# Nanobody substitutions against the flagellar brake protein YcgR

A valine in a largely hydrophobic target loop was the landmark of this site, with three side chains of the starting binder gathered around it. The target was the flagellar brake protein YcgR from Thauera aminoaromatica, and the binder was a 124-residue nanobody. All structures and binding effects here came from computation, not experiment.

Target sequence: MAELSTPSPASPAPLDGGRGDELEKFTLRGARQILQLLQDLITHRGLITAHTGGGHSFMTAVLKVDEERGRVVLDPSPDPQANRRALAAPRLTCVTQLDGIRIQFPLVGLGEGQDKGRPALFAPLPAEMLRLQRREFYRLQVPLAHELSCLLKAEDLARKPVEVSARVIDIGAGGVAVVVPTGAAEFVIGGTLPACRLALPDGEPIELDLEVRNLNRQTQRNGTEQLRVGLRFAALPRAADTRIQRYIFKTERALNAKARGGL

Starting nanobody: DVQLVESGGGLVQAGGSLRLSCAASGFTFSSYTMYWGRQAPGKGREWVSGVTSVGSSTGYASSVKGRFTISRDNAKNTLYLQMNNLKPEDTALYYCAREWPSFDAYIADYMQHWGQGTQVTVSS

Computed backbone of the complex, before any changes:
């Protein structure tokens, strides 16, 4: 049983390998570096996906850092079941993005309590944080106004073919993440979805094969649950890759222009 | 009381075949996607294969694709792994699992329901 609780969440564990030692150069272990990074997340109001295990996660945020007591304070979910899963988990794996850089850190010893009379979750400061400053890990958060969608060819729970129009929530060089209503279709990690269609604003939909890389029943900040599906581009023609990269680049430039004060 | 009991492991020569079974009880087996994983000595846990609740879709690690076949019999609450053309690097403790939510390198996940495993040893 001890081995079953130790598969390292910090290890990059892709299906075919991946070595935790490759991540060591991105790992922060200094107390001051960790405190500063957590404070930056608070300042930028970063939304955090907290993975509780068993294919469940919930959206949260770091509300504050209590440096004197050596702990972080998290926003609880309005869904009591999400909070119970978090409190029962041996650890939370927190994932977020800061200035286009993926941030990941574990929290252990999560407890509940109150902060200024409001319910809150507490944990000791993490002993390490990953700051993955590599372009291949970049994921553009798709603006809602773009209404990007991906038509998935899947099967429902009765083995009947279904087409599911899934909203794209992020996109990178290697794939997309989408959300679908719970129960709309069944997916399996490692499964292939042939002949899906990714709709970009600038032309005909791109036909592509997708591979399921992660599945998370994610509790949103309003307490509702969606199935988040991480999809890899299995084979991407160069023309399609160019269109995707152009979309990412143009959208980044537009978002950066607004952030720089074009408001 | 979720229980998963693996069987069918053993010692086999390279190029040989084995069929693993996983007997499930304590939950509605036909409602869950099921997975095989393995752990070689001194290594972390590795995802091997998965199959949807009704068997409509499967996935395989690239290291085993074309050699291993996952299947299930929902009437018998049993998950199977047919392993052909075995190689020494397939030597590991094999276990079935009800939960395998991600193999994203950056998301750790705790498998809460898996079996104790069955040993497969492939000699050269």
């Amino acid at each position: 049983m001890a081995e079953l609780s130790t598969p390292s969440p910090a290890s990059p564990a892709p299906l075919d390998g991946g070595r935790g030692d490759e991540l060591e150069k991105f790992t922060l272990r200094g107390a001051r570096q960790i405190l500063q990074l957590l404070q930056d997340l608070i300042t930028h109001r970063g939304l955090i996906t907290a993975h509780t295990g068993g294919g469940h996660s919930f959206m949260t945020a770091v509300l504050k850092v209590d440096e004197e007591r050596g702990r972080v304070v998290l926003d609880p979910s309005p869904d009591p079941q999400a909070n119970r899963r978090a409190l029962a988990a041996p650890r939370l794996t927190c994932v977020t993005q800061l200035d286009g850089i993926r941030i990941q850190f574990p929290l252990v010893g999560l407890g509940e309590g109150q902060d200024k009379g409001r319910p809150a979750l507490f944990a000791p400061l993490p002993a390490e944080m990953l700051r993955l400053q590599r372009r291949e890990f970049y994921r553009l958060q798709v603006p809602l106004a773009h209404e990007l969608s991906c038509l998935l060819k899947a099967e429902d729970l009765a083995r009947k073919p279904v087409e599911v129009s899934a909203r794209v929530i992020d996109i990178g060089a290697g794939g997309v993440a989408v959300v679908v209503p719970t129960g709309a279709a069944e997916f399996v990690i490692g499964g292939t979805l042939p002949a899906c269609r990714l709709a970009l604003p600038d032309g005909e939909p791109i036909e592509l094969d997708l591979e399921v890389r992660n599945l998370n029943r994610q509790t949103q900040r309003n307490g509702t649950e969606q199935l988040r599906v991480g999809l890899r581009f299995a084979a991407l023609p160069r023309a399609a890759d160019t269109r995707i990269q152009r979309y990412i680049f143009k959208t980044e430039r537009a978002l950066n222009a607004k952030a720089r004060g074009g408001l | 009381d979720v229980q998963l009991v693996e069987s069918g492991g053993g010692l086999v020569q390279a190029g040989g075949s084995l069929r693993l079974s996983c007997a499930a009880s304590g939950f509605t087996f036909s409602s869950y996607t099921m997975y095989w994983g393995r752990q070689a000595p001194g290594k972390g846990r590795e995802w091997v294969s998965g199959v949807t609740s009704v068997g409509s879709s499967t996935g395989y690690a690239s290291s085993v694709k074309g050699r291993f076949t996952i299947s299930r019999d929902n009437a018998k609450n049993t998950l199977y792994l047919q392993m052909n053309n075995l190689k020494p690097e397939d030597t590991a403790l094999y276990y079935c699992a009800r939960e395998w939510p991600s193999f994203d390198a950056y998301i750790a996940d705790y498998m809460q329901h898996w079996g104790q495993g069955t040993q497969v040893t492939v000699s050269s």

Numbering runs sequentially along each chain and follows no antibody scheme. Every substitution was made in the binder, and each step began from the best design so far, called the template.

## Step 1: G55W+I107D

Gly55 in CDR2 grazed target Arg159, while Ile107 in CDR3 rested against target His51. For predicted binding, G55W+I107D was very harmful, and the template stayed. The variant had no reliable placement. Crowding by tryptophan or a charge at a hydrophobic contact could each explain that.

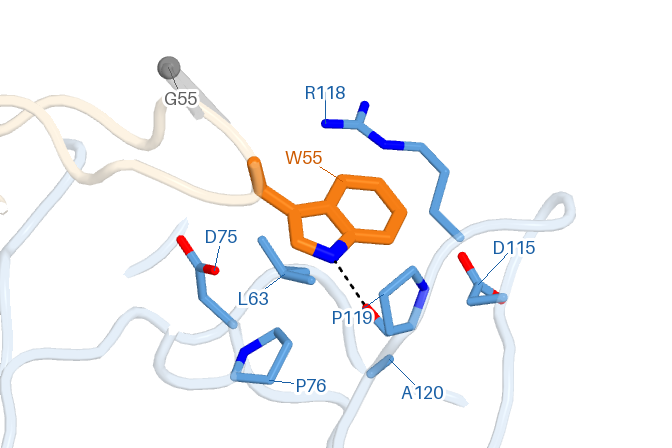
G55W near target Leu63, Asp75 and Arg118, with the old binder overlaid on the new pose (old side chain gray, new orange, target residues blue). Dashes in these pictures mark polar contacts in a single prediction; only those that persist from model to model count as bonds in the text.

## Step 2: T33Y+T52H+S56W

Thr33 in CDR1 hydrogen-bonded to target Glu186 and touched the landmark valine, Val188. In CDR2, Thr52 lay against target Glu186, Phe187 and Val188, while Ser56 hydrogen-bonded to target Glu155 and contacted Arg159. The variant was modelled as roughly affinity-neutral and was not kept.

It sat differently, however: Tyr33 met target Pro7, and His52 and Trp56 had no stable partners. The result therefore did not show that the original site could hold these larger rings.

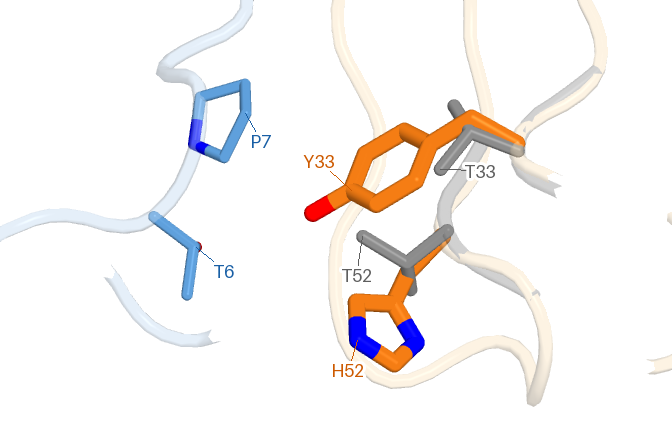
T33Y+T52H near target Thr6 and Pro7, with the old binder overlaid on the new pose.

## Step 3: S56Y+T58L+D104E

Ser56 contacted target Glu155 and Arg159, and nearby Thr58 skimmed target Val188, Gly190 and Gly191. Asp104 in CDR3 formed a salt bridge with target Arg102. The computed call was that binding went sharply down, so the template stood. No dependable pose emerged. Extra bulk in CDR2 or a longer acid at the salt bridge may have been responsible.

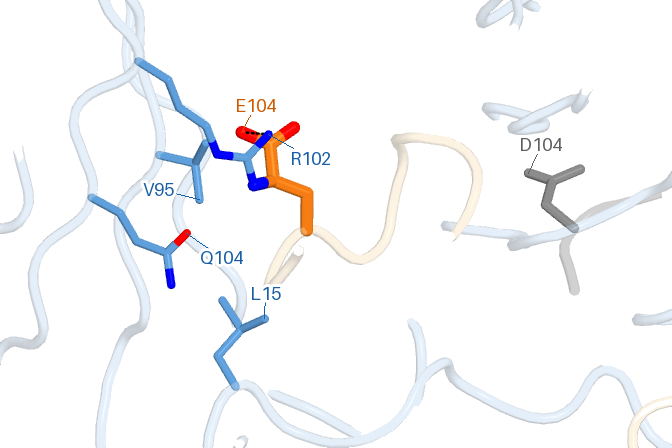
D104E overlaid near target Leu15, Val95, Arg102 and Gln104.

## Step 4: V51I+S56G+D109E

Val51 in CDR2 lightly touched target Val188, and Ser56 still hydrogen-bonded to target Glu155. Asp109 in CDR3 hydrogen-bonded to the backbone of target Gly53 and Gly54. V51I+S56G+D109E was predicted to leave the nanobody binding more tightly, and it became the template.

Ile51 and Gly56 made only faint contacts, while Glu109 formed a backbone-to-backbone hydrogen bond with target Leu15. The pose shifted: binder Trp100 replaced Trp47 and Phe103 against that leucine, Ile107 reached target Val95 and Arg102, and Val54 lost its hydrogen bond to target Arg159. This reseating may have supplied the gain, but no single substitution could be credited.

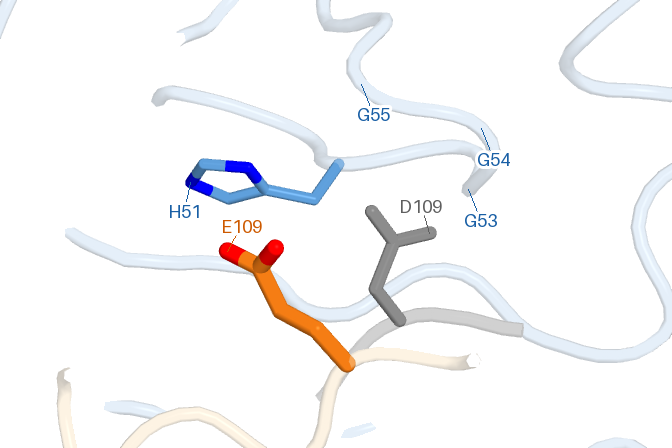
D109E with target His51, Gly53, Gly54 and Gly55.

## Step 5: T33F

In the new template, Thr33 leaned on target Val188. The modelled consequence of T33F was greatly weakened binding, and it was dropped. The binder could not be placed with confidence. A ring probably did not fit beside the loop, consistent with the changed pose of the earlier Tyr33 variant.

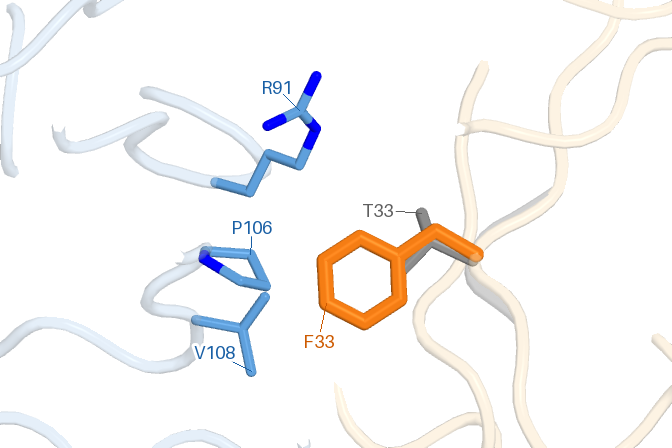
T33F overlaid near target Arg91, Pro106 and Val108.

## Step 6: G56S+D104S

Gly56 brushed target Glu155 and Arg159, and Asp104 paired with target Arg102. For binding to the target, G56S+D104S was computed to be strongly detrimental and was discarded. There was no trustworthy pose to inspect. Losing the salt bridge was a plausible cause, although the restored Ser56 may have contributed.

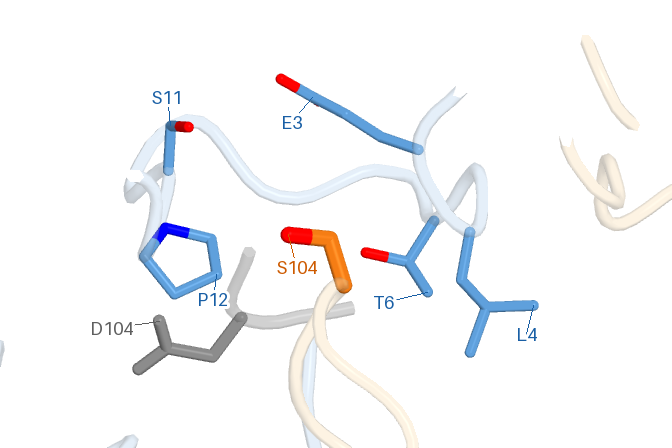
D104S overlaid near target Glu3, Leu4, Thr6, Ser11 and Pro12.

## Step 7: G56S+F103N

The same glycine was changed together with Phe103 in CDR3, which nestled against target Ile189, Gly190 and Arg213 and shared a backbone hydrogen bond with that arginine. The variant was predicted to be affinity-reducing, leaving the template unchanged.

In a different pose, Ser56 regained its bond to target Glu155 and Asn103 hydrogen-bonded to target Ser5. A small polar amide likely could not replace the ring's hydrophobic packing, though its effect was not isolated.

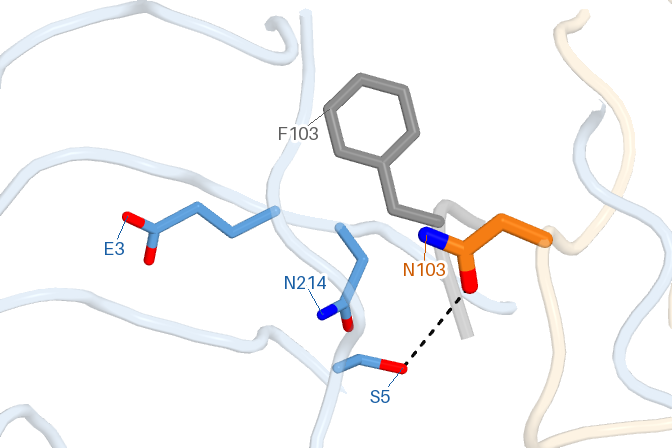
F103N overlaid near target Glu3, Ser5 and Asn214.

## Step 8: T33S

This substitution removed a methyl group from Thr33, which lay against target Val188. The computed call was that binding went up, and T33S joined the template. Ser33 only skimmed target Glu186, Phe187 and Val188, so added contacts did not explain the gain. The smaller side chain may have eased a tight fit.

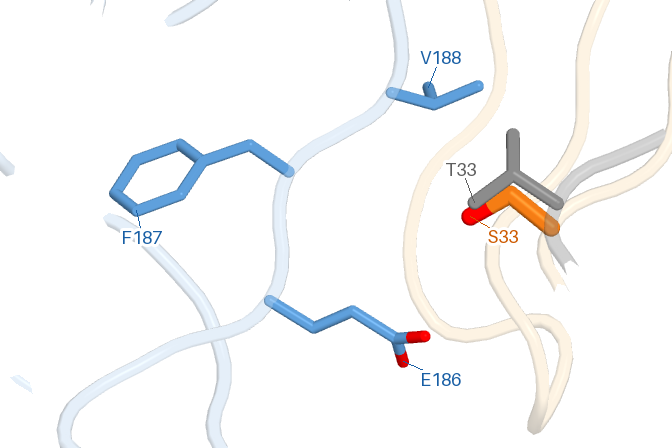
T33S with target Glu186, Phe187 and Val188.

## Step 9: G59N

Gly59 in CDR2 made glancing contact with target Gly190 and Gly191. G59N was expected to leave the nanobody binding far less tightly and was not retained. No convincing pose formed. Asparagine may have been too large, or too polar, to sit so near the target backbone.

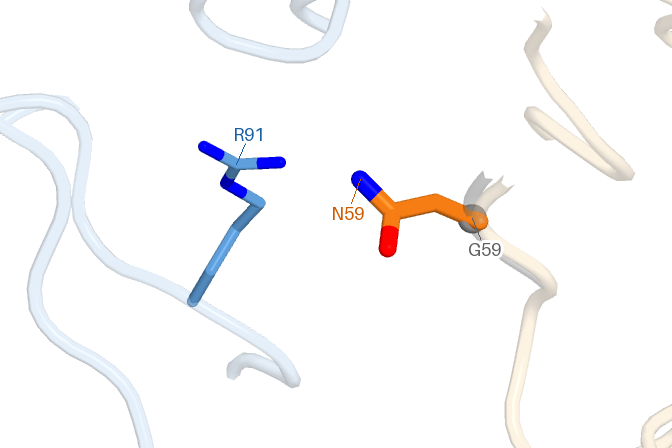
G59N overlaid near target Arg91.

## Step 10: F103W

Phe103 still rested on target Ile189, Gly190 and Arg213. The predicted consequence of F103W was essentially preserved binding, so the template kept phenylalanine.

Trp103 retained the old contacts, reached target Leu15 and added a backbone hydrogen bond to target Asn214. Binder Ser33 and Arg45 also gained bonds to the backbone of target Phe187 and Pro9, respectively. Either aromatic ring apparently served here, and the extra contacts brought no clear advantage.

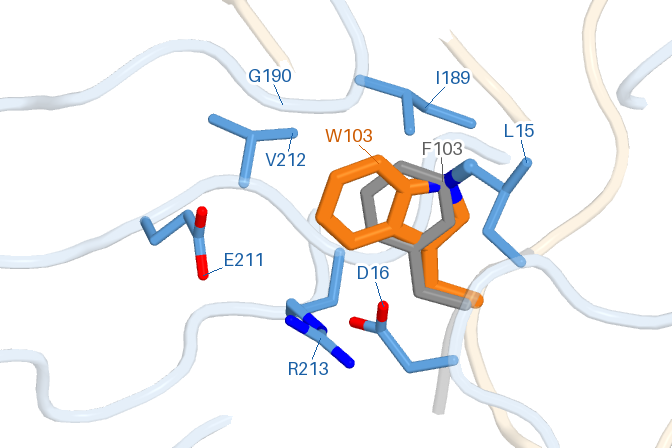
F103W with target Leu15, Ile189, Gly190 and Arg213.

## Step 11: G59A

This substitution added one methyl group where Gly59 grazed target Gly190 and Gly191. For modelled binding, G59A was highly beneficial, and it was carried forward.

Ala59 settled against target Gly190 and the pose shifted. Ser33 gained a hydrogen bond to the backbone of target Phe187, Glu99 contacted target Gly54, and Ser102 hydrogen-bonded to target Asn214. The methyl probably filled a shallow gap that could not accept asparagine, and it may also have stiffened the binder's backbone.

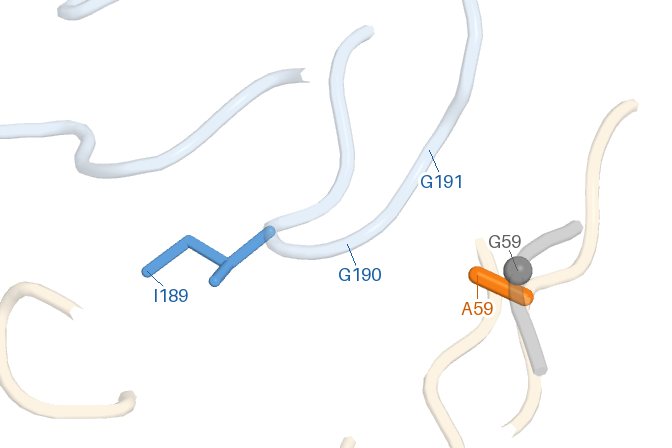
G59A with target Ile189, Gly190 and Gly191.

## Step 12: Y35V+S57T

Tyr35 in CDR1 covered target Val188 and Ile189 and hydrogen-bonded to the latter's backbone. Ser57 in CDR2 scarcely reached target Val188. Y35V+S57T was predicted to be strongly affinity-reducing and was set aside, with no reliable pose. Valine lacks tyrosine's reach and hydroxyl, which made Y35V the likelier cause, although S57T was not tested alone.

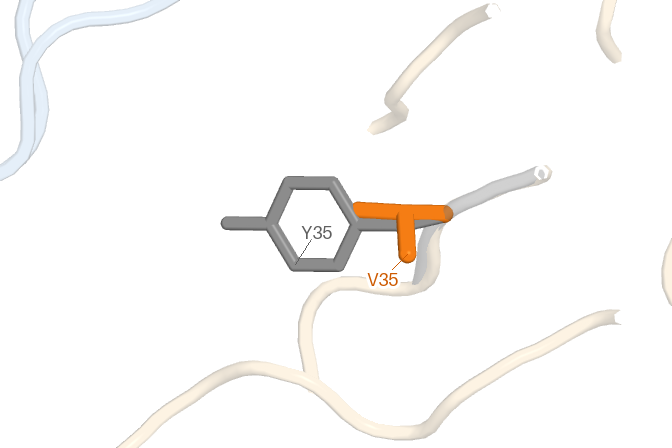
Y35V overlaid on the new pose, with no target residue close enough to draw.

## Step 13: A59L+Y106A+H113Q

Ala59 sat against target Gly190. In CDR3, Tyr106 lay among target Asp16, Leu23, Gln104, Leu132 and Phe137, while His113 just brushed target Gly54. The computed call was that binding fell steeply, and the template held. The placement was uncertain. Leucine may have overfilled a small gap, or alanine may have emptied a large one, and this step could not separate the three substitutions.

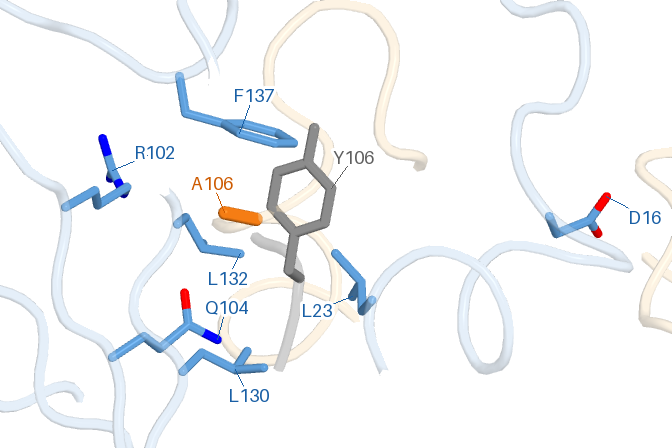
Y106A with target Asp16, Leu23, Gln104, Leu132 and Phe137.

## Step 14: G56D

Gly56 lay at the edge of contact with target Glu155 and Arg159. G56D was predicted to leave the nanobody binding much less tightly and was rejected. No pose was secure enough to interpret. Repulsion from target Glu155, or the loss of glycine's backbone freedom, could have been the reason.

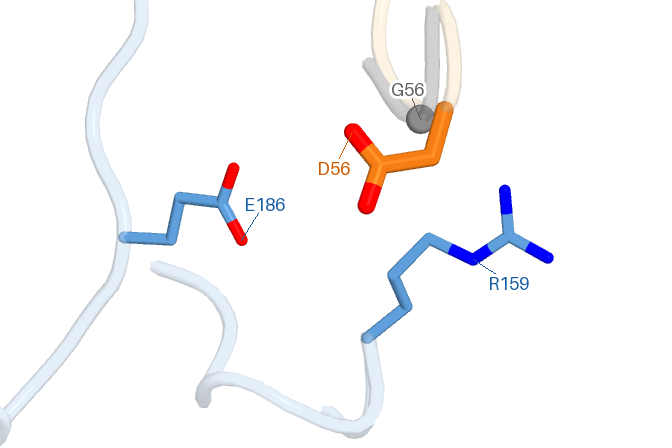
G56D overlaid near target Arg159 and Glu186.

## The final design and what the target wants

The best design was the template from step 11, carrying T33S+V51I+S56G+G59A+D109E. Its predicted binding was far better than the start's, and its interface was confidently modelled.

Final nanobody: DVQLVESGGGLVQAGGSLRLSCAASGFTFSSYSMYWGRQAPGKGREWVSGITSVGGSTAYASSVKGRFTISRDNAKNTLYLQMNNLKPEDTALYYCAREWPSFDAYIAEYMQHWGQGTQVTVSS

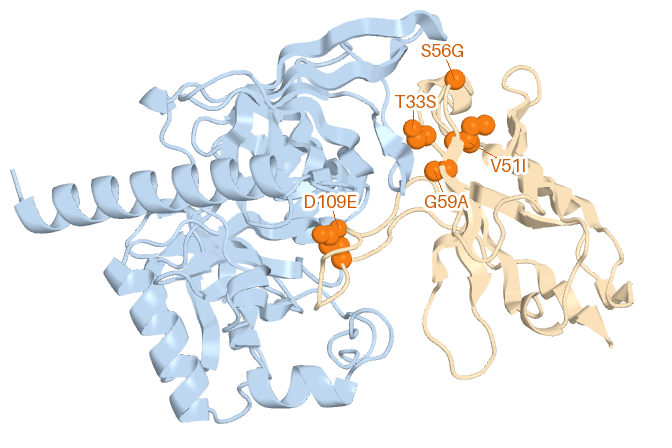
The final complex, with the target pale blue, the binder pale orange and side chains that differ from the start as orange spheres.

The predictions favored a close fit along the target loop from Glu186 to Ile189 and the adjoining Gly190. Single substitutions gave the clearest support to small binder residues: serine at 33, alanine at 59, and glycine over aspartate at 56. Binder Tyr35 supplied a ring and a hydrogen bond to that loop, with Thr52 and Ser53 alongside. At 103, phenylalanine and tryptophan served about equally.

Further along CDR3, Tyr106 occupied the patch around target Leu23, Leu132 and Phe137, and Ile107 lay against target Phe105, Pro106 and Leu130. Asp104 now paired with target Arg213, and Glu109 hydrogen-bonded to target His51. The models thus favored keeping an aromatic at 106, a hydrophobic residue at 107 and these acids at 104 and 109, although those positions were changed only in combination.

The predictions argued against a ring at 33, aspartate at 56 and side chains larger than alanine at 59. With less certainty, they also argued against removing the rings at 35, 103 and 106.